# Side-chain swaps in a minibinder against a fungal START domain protein

The target was the coenzyme Q-binding protein COQ10 START domain-containing protein from Agaricineae.

Target sequence: MSPSDSHVPPVLSEHVFHVKSSILIDAPRDKVWEILMDFPSYEKWNTFARHMTFTNPGKVPLEDQTISEGKHLKIVANMAPSLSEPSYMNRGDAFCIVSHFEPENYRVAWKSDMMPGFLLATERWQILTVDEATGKTKYETFEVFDGLLAYFVKFFVGAKLERGFAAAGESLKKYAEEQNNQA

Starting binder sequence: SELYEELKEGLLAFAAELHEEGLSDAEVAARNDAYHEKIVARYGSEDDEDRQDALDRFIVWLFSVAL

The predicted pose of the binder on its target:
Amino acid sequence: MSPSDSHVPPVLSEHVFHVKSSILIDAPRDKVWEILMDFPSYEKWNTFARHMTFTNPGKVPLEDQTISEGKHLKIVANMAPSLSEPSYMNRGDAFCIVSHFEPENYRVAWKSDMMPGFLLATERWQILTVDEATGKTKYETFEVFDGLLAYFVKFFVGAKLERGFAAAGESLKKYAEEQNNQA
Amino acid sequence: SELYEELKEGLLAFAAELHEEGLSDAEVAARNDAYHEKIVARYGSEDDEDRQDALDRFIVWLFSVAL
């Protein structure tokens, strides 16, 4: 399987499992995007994705922490979302590759680089649009899962992933709206 | 712990077995549902702290590979 072309997000129903979350943010889309792309600052606001670090393939941090397609990415996430560092039993440690980076379309995706695809293949998307009814920014995130472990992810951690994605959206909303009110 | 490694190794062996059998999606889903129940029955004991700890660690591992 190759990544889909950069302009076509996956069709959610074609995958074994997916998790999706969305929220409206009362801040300009460019401001929300700027916050979303400021990965080194995530620990200040993101209650789910506590640390996002771009690395070489050997997990050594790069000096340049700007996103680009093909960069490897370490994620530390809190299964019990909060601004605190996750406890040992709540600490998710993922290793991913940026599969799509389309700033002109306000969307980004990465996929897990931890397992063969027949066992587990993932792709997480984050997309910003302008909600026509309200003029607010719509933050949408989802992840698709395939492979034999996707059934285990659904059964054992599906609800936790839904909680985590919702927390990421809620904390982005809170931070973006606070930053916007200070402008 | 030995219980946590047993759980992971059992899962990976189960997955390898299903991969080789060439089952339909419905058959894979049914086999997974049965195996999930087996995991919960064996490791989800409120009265056995070691088994519950193994299950908790397994869930953290699944969460990590799914991010």

Every structure and outcome here reflects how a prediction model saw the interface, and none was measured in a laboratory.

## Mutant 1: A66L

The swap A66L, near the end of the binder's third helix, was predicted to be strongly deleterious. Ala66 had touched only the target's Val153, whereas leucine also reached Val157 and Leu161. Nearby, however, the binder's Phe63 lost the target's Phe48, and its Ile59 lost Lys160. Leucine suited these hydrophobic surroundings chemically, but its bulk probably displaced the helix. The starting design remained the running best.

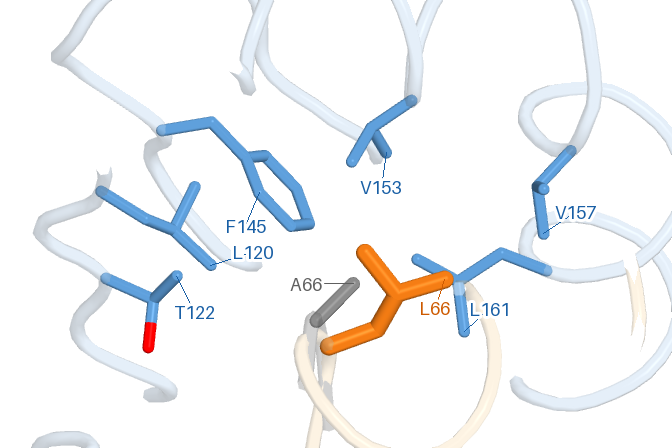
A66L near the target's Val153, Val157 and Leu161, with the old side chain in gray, the new one in orange and target residues in blue. The close-ups each come from a single predicted structure, whose polar contacts are dashed; the text counts only contacts that most of the models share.

## Mutant 2: F14V

With F14V in the first helix, the binder ranked worse, and the swap was dropped. Phe14 had rested against the target's Phe152, while valine made no lasting contact with the target. That loss need not have been the cause, since so short a side chain may also have left a gap in the binder's own packing.

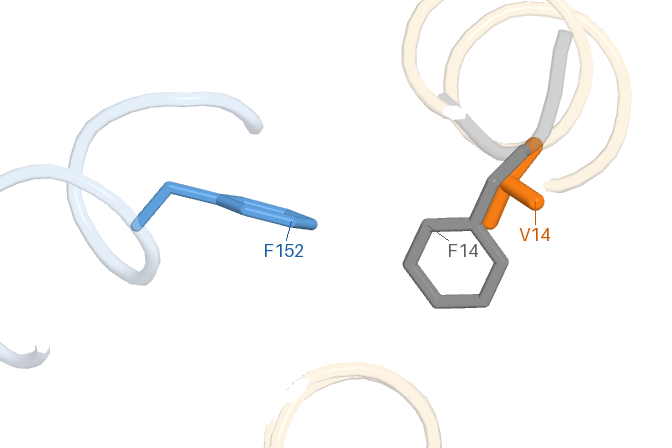
F14V beside the target's Phe152.

## Mutant 3: I39Y

Computed binding fell sharply with I39Y in the second helix. Ile39 had met both Phe152 and Phe156 of the target, but tyrosine kept only Phe156. The binder's Val28 and His36 also lost the target's Tyr151. A long ring with a polar tip apparently fitted poorly where a compact hydrocarbon had sat, and isoleucine stayed.

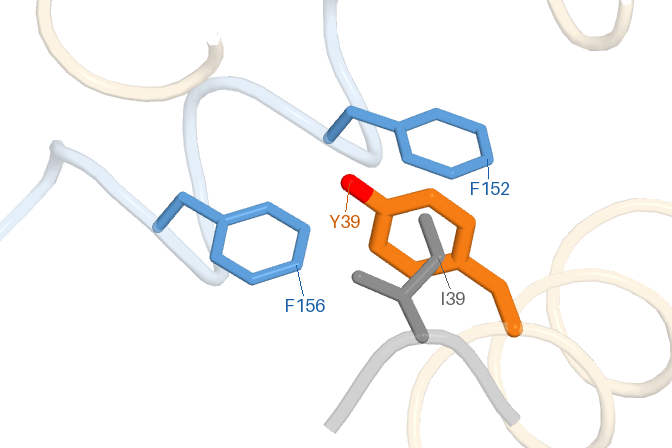
I39Y with the target's Phe152 and Phe156.

## Mutant 4: N32Q, H36F, F63V

Together, N32Q and H36F in the second helix and F63V in the third were expected to hurt. Gln32 kept the target's Tyr151 and added a hydrogen bond to the Leu148 backbone. Phe36 retained Phe152 and Phe155 but lost histidine's contacts with Tyr151 and Phe156. The binder's Phe63 had spanned the target's Phe48, Ala77, Met79, Gly92 and Leu161, whereas valine reached only Met79 and Val157. Removing that ring was a plausible cause, though the swaps were not separated. None was kept.

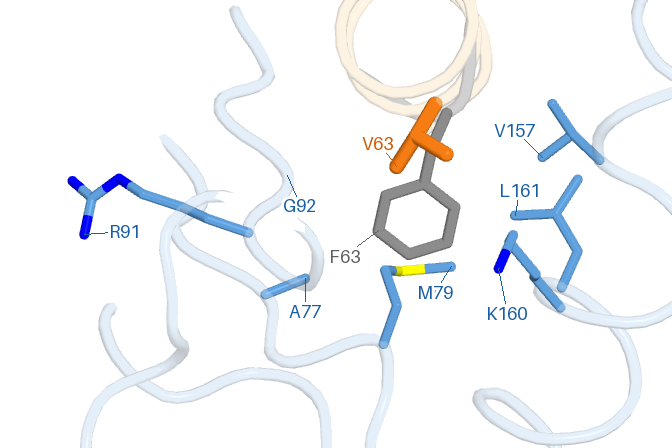
F63V among the target's Ala77, Met79, Gly92, Val157 and Leu161.

## Mutant 5: A66T

A66T was computed to be unfavorable and was discarded. Threonine preserved alanine's contact with the target's Val153 and added Phe145, but it brought a branch and a hydroxyl into a largely hydrophobic site. Taken with the leucine mutant, this suggested that position 66 had little room to spare.

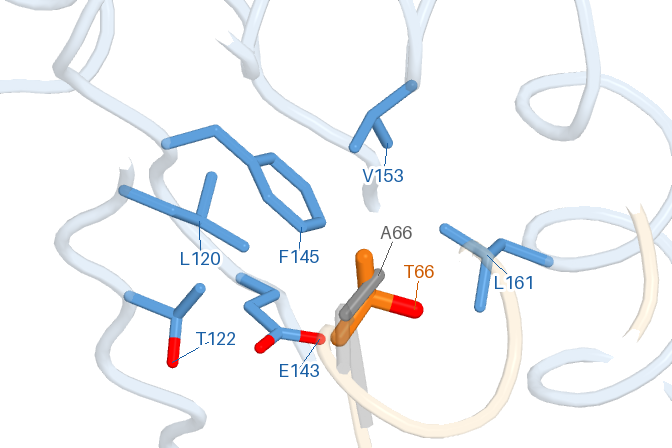
A66T near the target's Phe145 and Val153.

## Mutant 6: R57F, F58Y

The mutant carrying R57F and F58Y in the third helix ranked far worse, so neither swap was retained. Phe57 kept arginine's contact with the target's Met89 and gained Tyr88, while Tyr58 met Phe156 as phenylalanine had. The binder's Leu62 lost the target's Val157. These modest changes did not explain so large a drop.

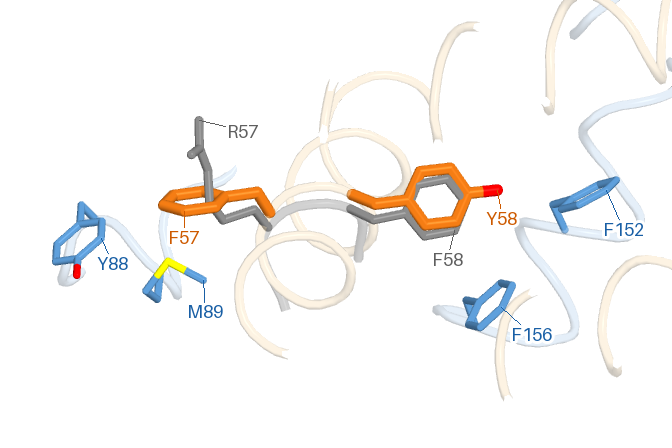
R57F and F58Y with the target's Tyr88, Met89, Phe152 and Phe156.

## Mutant 7: I59S, V60T, A66V

Computed binding went down with I59S, V60T and A66V, all in the third helix. Ser59 only grazed the target's Phe156 and Lys160, against which isoleucine had packed. Thr60 traded valine's packing against Met89 for a hydrogen bond to its backbone and a contact with Met79. Val66 reached beyond Val153 to Leu120, Thr122, Phe145 and Leu161. Crowding at position 66 or the lost hydrocarbon at 59 could have been responsible, and the running best stood.

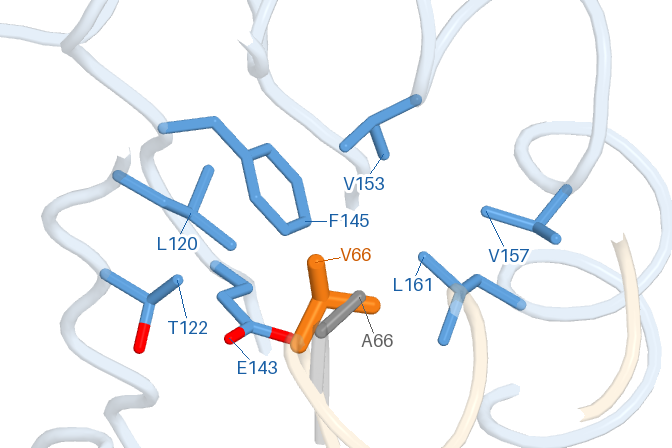
A66V among the target's Leu120, Thr122, Phe145, Val153 and Leu161.

## Mutant 8: L11R, I39S

Pairing L11R in the first helix with I39S in the second was expected to hurt severely. Leu11 had covered the target's Leu149 and Phe152, and Ile39 its Phe152 and Phe156. Neither replacement held a steady contact, and the binder shifted, its first helix losing the target's Phe118 and Leu148 as well. Charged and polar groups were presumably poor partners for this oily surface. Both swaps were dropped.

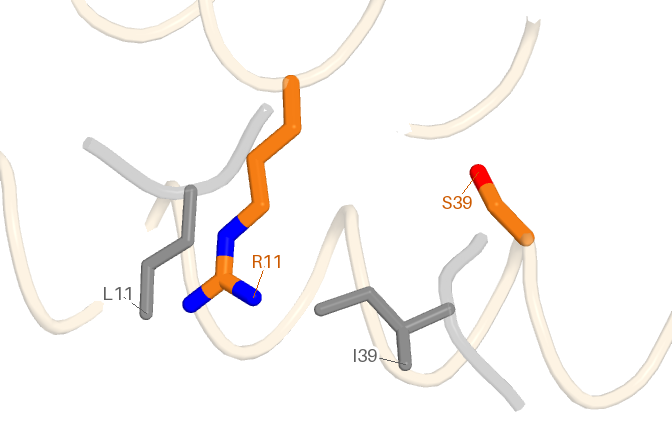
L11R and I39S, with the old binder laid onto the new pose and no target residue near enough to draw.

## Mutant 9: W61F, F63Y, L67V

W61F and F63Y in the third helix, with L67V at the binder's tip, were predicted to be deleterious and were not kept. Phe61 only brushed the target's Met115, which tryptophan had packed against, while Val67 preserved leucine's contacts with Phe48, Ala77, Gly92 and Ala94. Tyr63 hydrogen-bonded to the target's Lys160 but gave up Phe48, Ala77, Gly92 and Leu161. Its hydroxyl may have drawn the ring out of its hydrophobic seat, although the other swaps could have contributed.

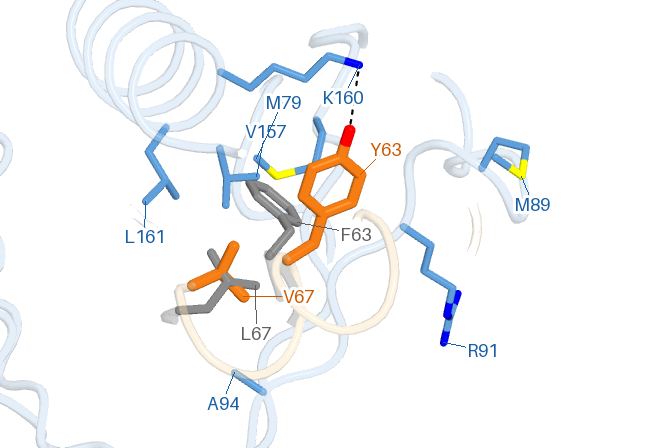
F63Y and L67V near the target's Met79, Arg91, Ala94, Val157 and Lys160.

## Mutant 10: A15V, V28A

With A15V in the first helix and V28A in the second, the mutant ranked better and became the running best. Val15 kept alanine's contact with the target's Leu148 and extended to Leu119. Ala28 no longer held Tyr151 steadily, as valine had. Fuller cover of the target's leucines may have helped, as may extra room beside its tyrosine, but neither swap was tried alone.

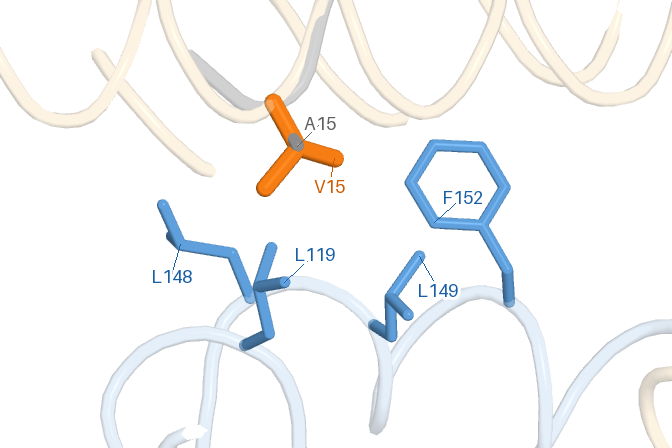
A15V near the target's Leu119, Leu148, Leu149 and Phe152.

## Mutant 11: H19Y, Y35F, F58L

The combination of H19Y, Y35F and F58L, one in each helix, was computed to be unfavorable. Tyr19 added the target's Leu148 to histidine's contact with Phe118, and Phe35 met Phe152 as tyrosine had. Leu58 lost phenylalanine's hold on Phe156, and the binder's Leu11 and Leu18 lost the target's Leu149 and Leu148, respectively. Thinner hydrophobic packing was a possible explanation. The running best was unchanged.

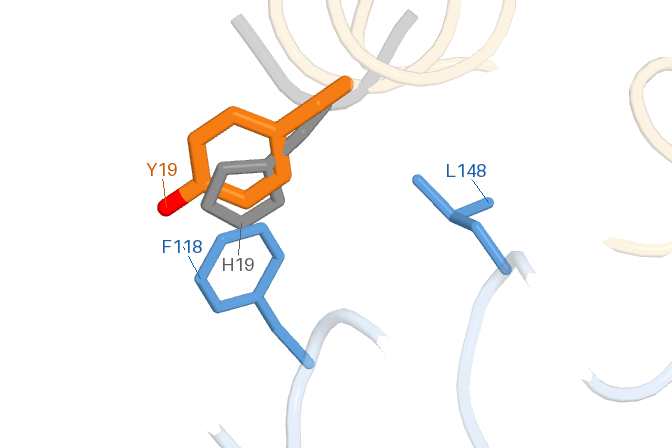
H19Y beside the target's Phe118 and Leu148.

## Mutant 12: H36A

Computed binding went up with H36A, which was carried forward. In the running best, His36 had touched the target's Phe152 and Phe155; the smaller alanine reached Phe156 too. The first helix also resettled, with the binder's Val15 gaining the target's Phe152 and losing Leu119. A methyl group probably let the second helix nestle among the target's rings, and alanine also favors helix formation.

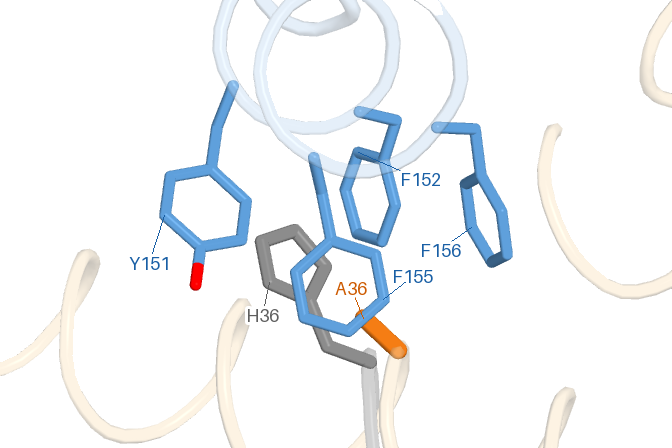
H36A with the target's Tyr151, Phe152, Phe155 and Phe156.

## Mutant 13: N32S, E37H, V65I

N32S and E37H in the second helix, with V65I in the third, were predicted to be beneficial, giving a new running best. Each kept its predecessor's packing partners on the target: Tyr151 and Phe152 for Ser32, Phe155 for His37, and Met114, Met115 and Leu120 for Ile65. Valine's backbone hydrogen bond to the target's Ser112 disappeared, while the first helix regained Phe118, Leu119 and Leu148 contacts and shed others. Less bulk at 32, less charge at 37 or fuller packing at 65 might have helped; the contacts did not single one out.

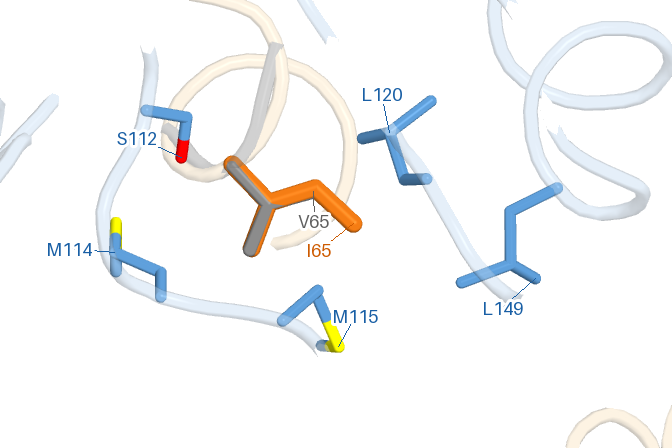
V65I near the target's Ser112, Met114, Met115 and Leu120.

## Mutant 14: V60I, F63P, S64L

The third-helix swaps V60I, F63P and S64L made the design rank far worse and were discarded. Ile60 only skimmed valine's former partner, the target's Met89. Pro63 lost phenylalanine's whole pocket, and Leu64 lost serine's hydrogen bond to the target's Asp93 backbone. The binder moved on the target. Proline lacks a backbone amide hydrogen, so it may have distorted the helix as well as emptying the pocket.

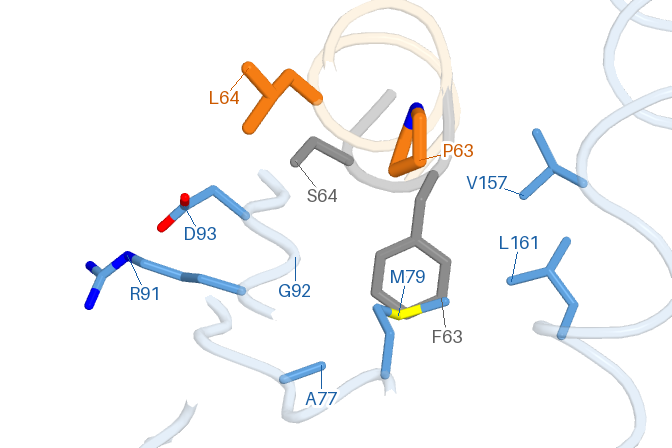
F63P and S64L near the target's Ala77, Met79, Gly92, Asp93 and Leu161.

## Mutant 15: F14I

F14I was predicted to be neutral, and the running best kept Phe14. Like valine earlier, isoleucine lost the target's Phe152, so that contact appeared dispensable here. Isoleucine's extra carbon may have supported the binder's core better than valine did, although the two were tried in different backgrounds.

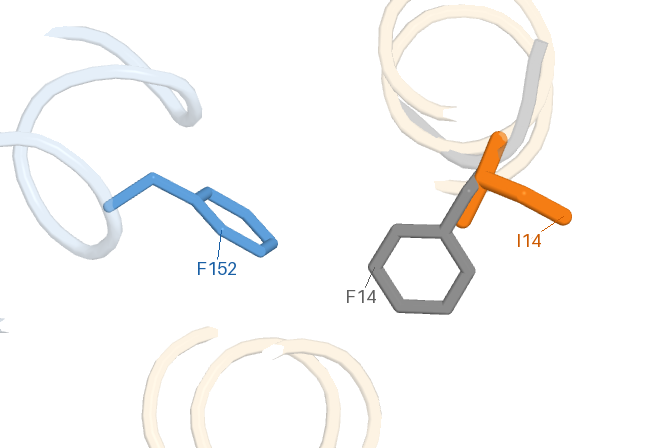
F14I beside the target's Phe152.

## Mutant 16: D56S

Computed binding hardly moved with D56S in the third helix, and the swap was not adopted. Asp56 had lain against the target's Met89, which serine only grazed. Neither that contact nor the negative charge seemed to contribute much.

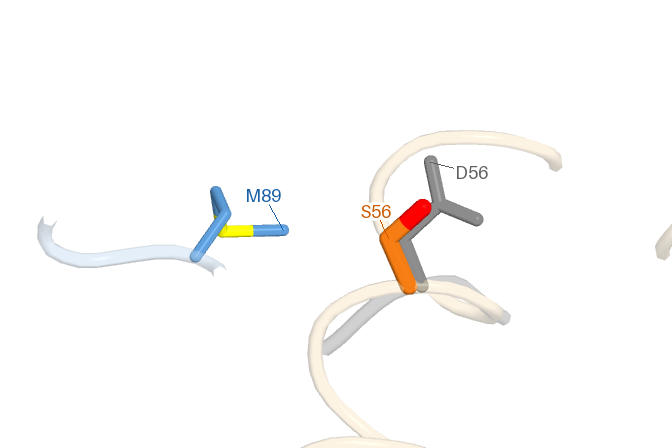
D56S beside the target's Met89.

## Mutant 17: A29R, L55F

With A29R in the second helix and L55F in the third, the mutant ranked about level with the running best and was set aside. Arg29 touched the target's Tyr151, as alanine had, and Phe55 pressed against Phe156, which leucine had only brushed. Meanwhile the binder's Leu62 lost the target's Phe152 and its Phe63 lost Ala77, so gains and losses may have cancelled.

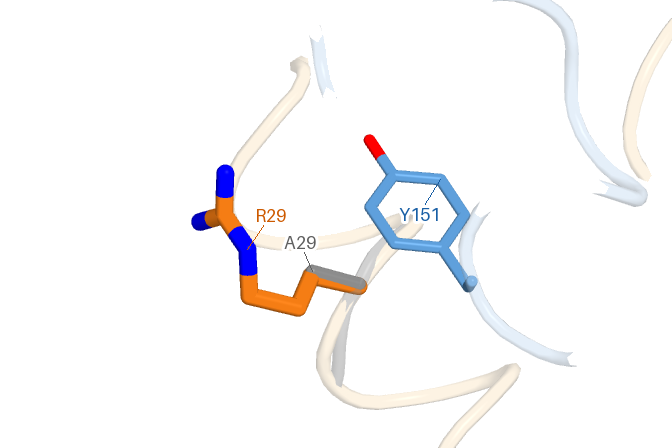
A29R beside the target's Tyr151.

## The final design and the target's preferences

Mutant 13 was the overall best, carrying A15V, V28A, N32S, H36A, E37H and V65I. It ranked far better than the start, and its interface was predicted with confidence.

Final binder sequence: SELYEELKEGLLAFVAELHEEGLSDAEAAARSDAYAHKIVARYGSEDDEDRQDALDRFIVWLFSIAL

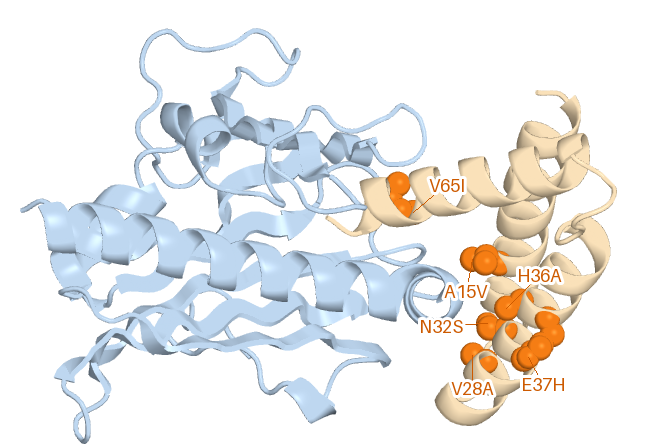
The final complex, with the target in pale blue, the binder in pale orange and side chains that differ from the start as orange spheres.

The predictions favored close hydrophobic cover of the target's helical stretch from Leu148 to Leu161. On the binder, Leu11, Val15, Ile39, Phe58, Ile59 and Leu62 supplied much of it. Small residues suited the face opposite the target's Tyr151, Phe152 and Phe155, with the clearest evidence for Ala36 and only joint evidence for Ala28 and Ser32.

At the binder's tip, the predictions favored phenylalanine at 63, against the target's Phe48, Ala77, Met79 and Leu161, although it was only ever replaced alongside other swaps. Ser64 bonded to the target's Asp93 backbone, Trp61 and Ile65 covered its Met115, and alanine ranked best at 66. Positions 29, 55 and 56 tolerated the swaps tried.

The predictions argued against enlarging Ala66, placing tyrosine at 39 or shrinking Phe14 to valine. They also disfavored the mutants that paired R57F with F58Y, put polar groups at 11 and 39, or included proline at 63. Throughout, a side chain that gained contacts was not necessarily predicted to improve binding.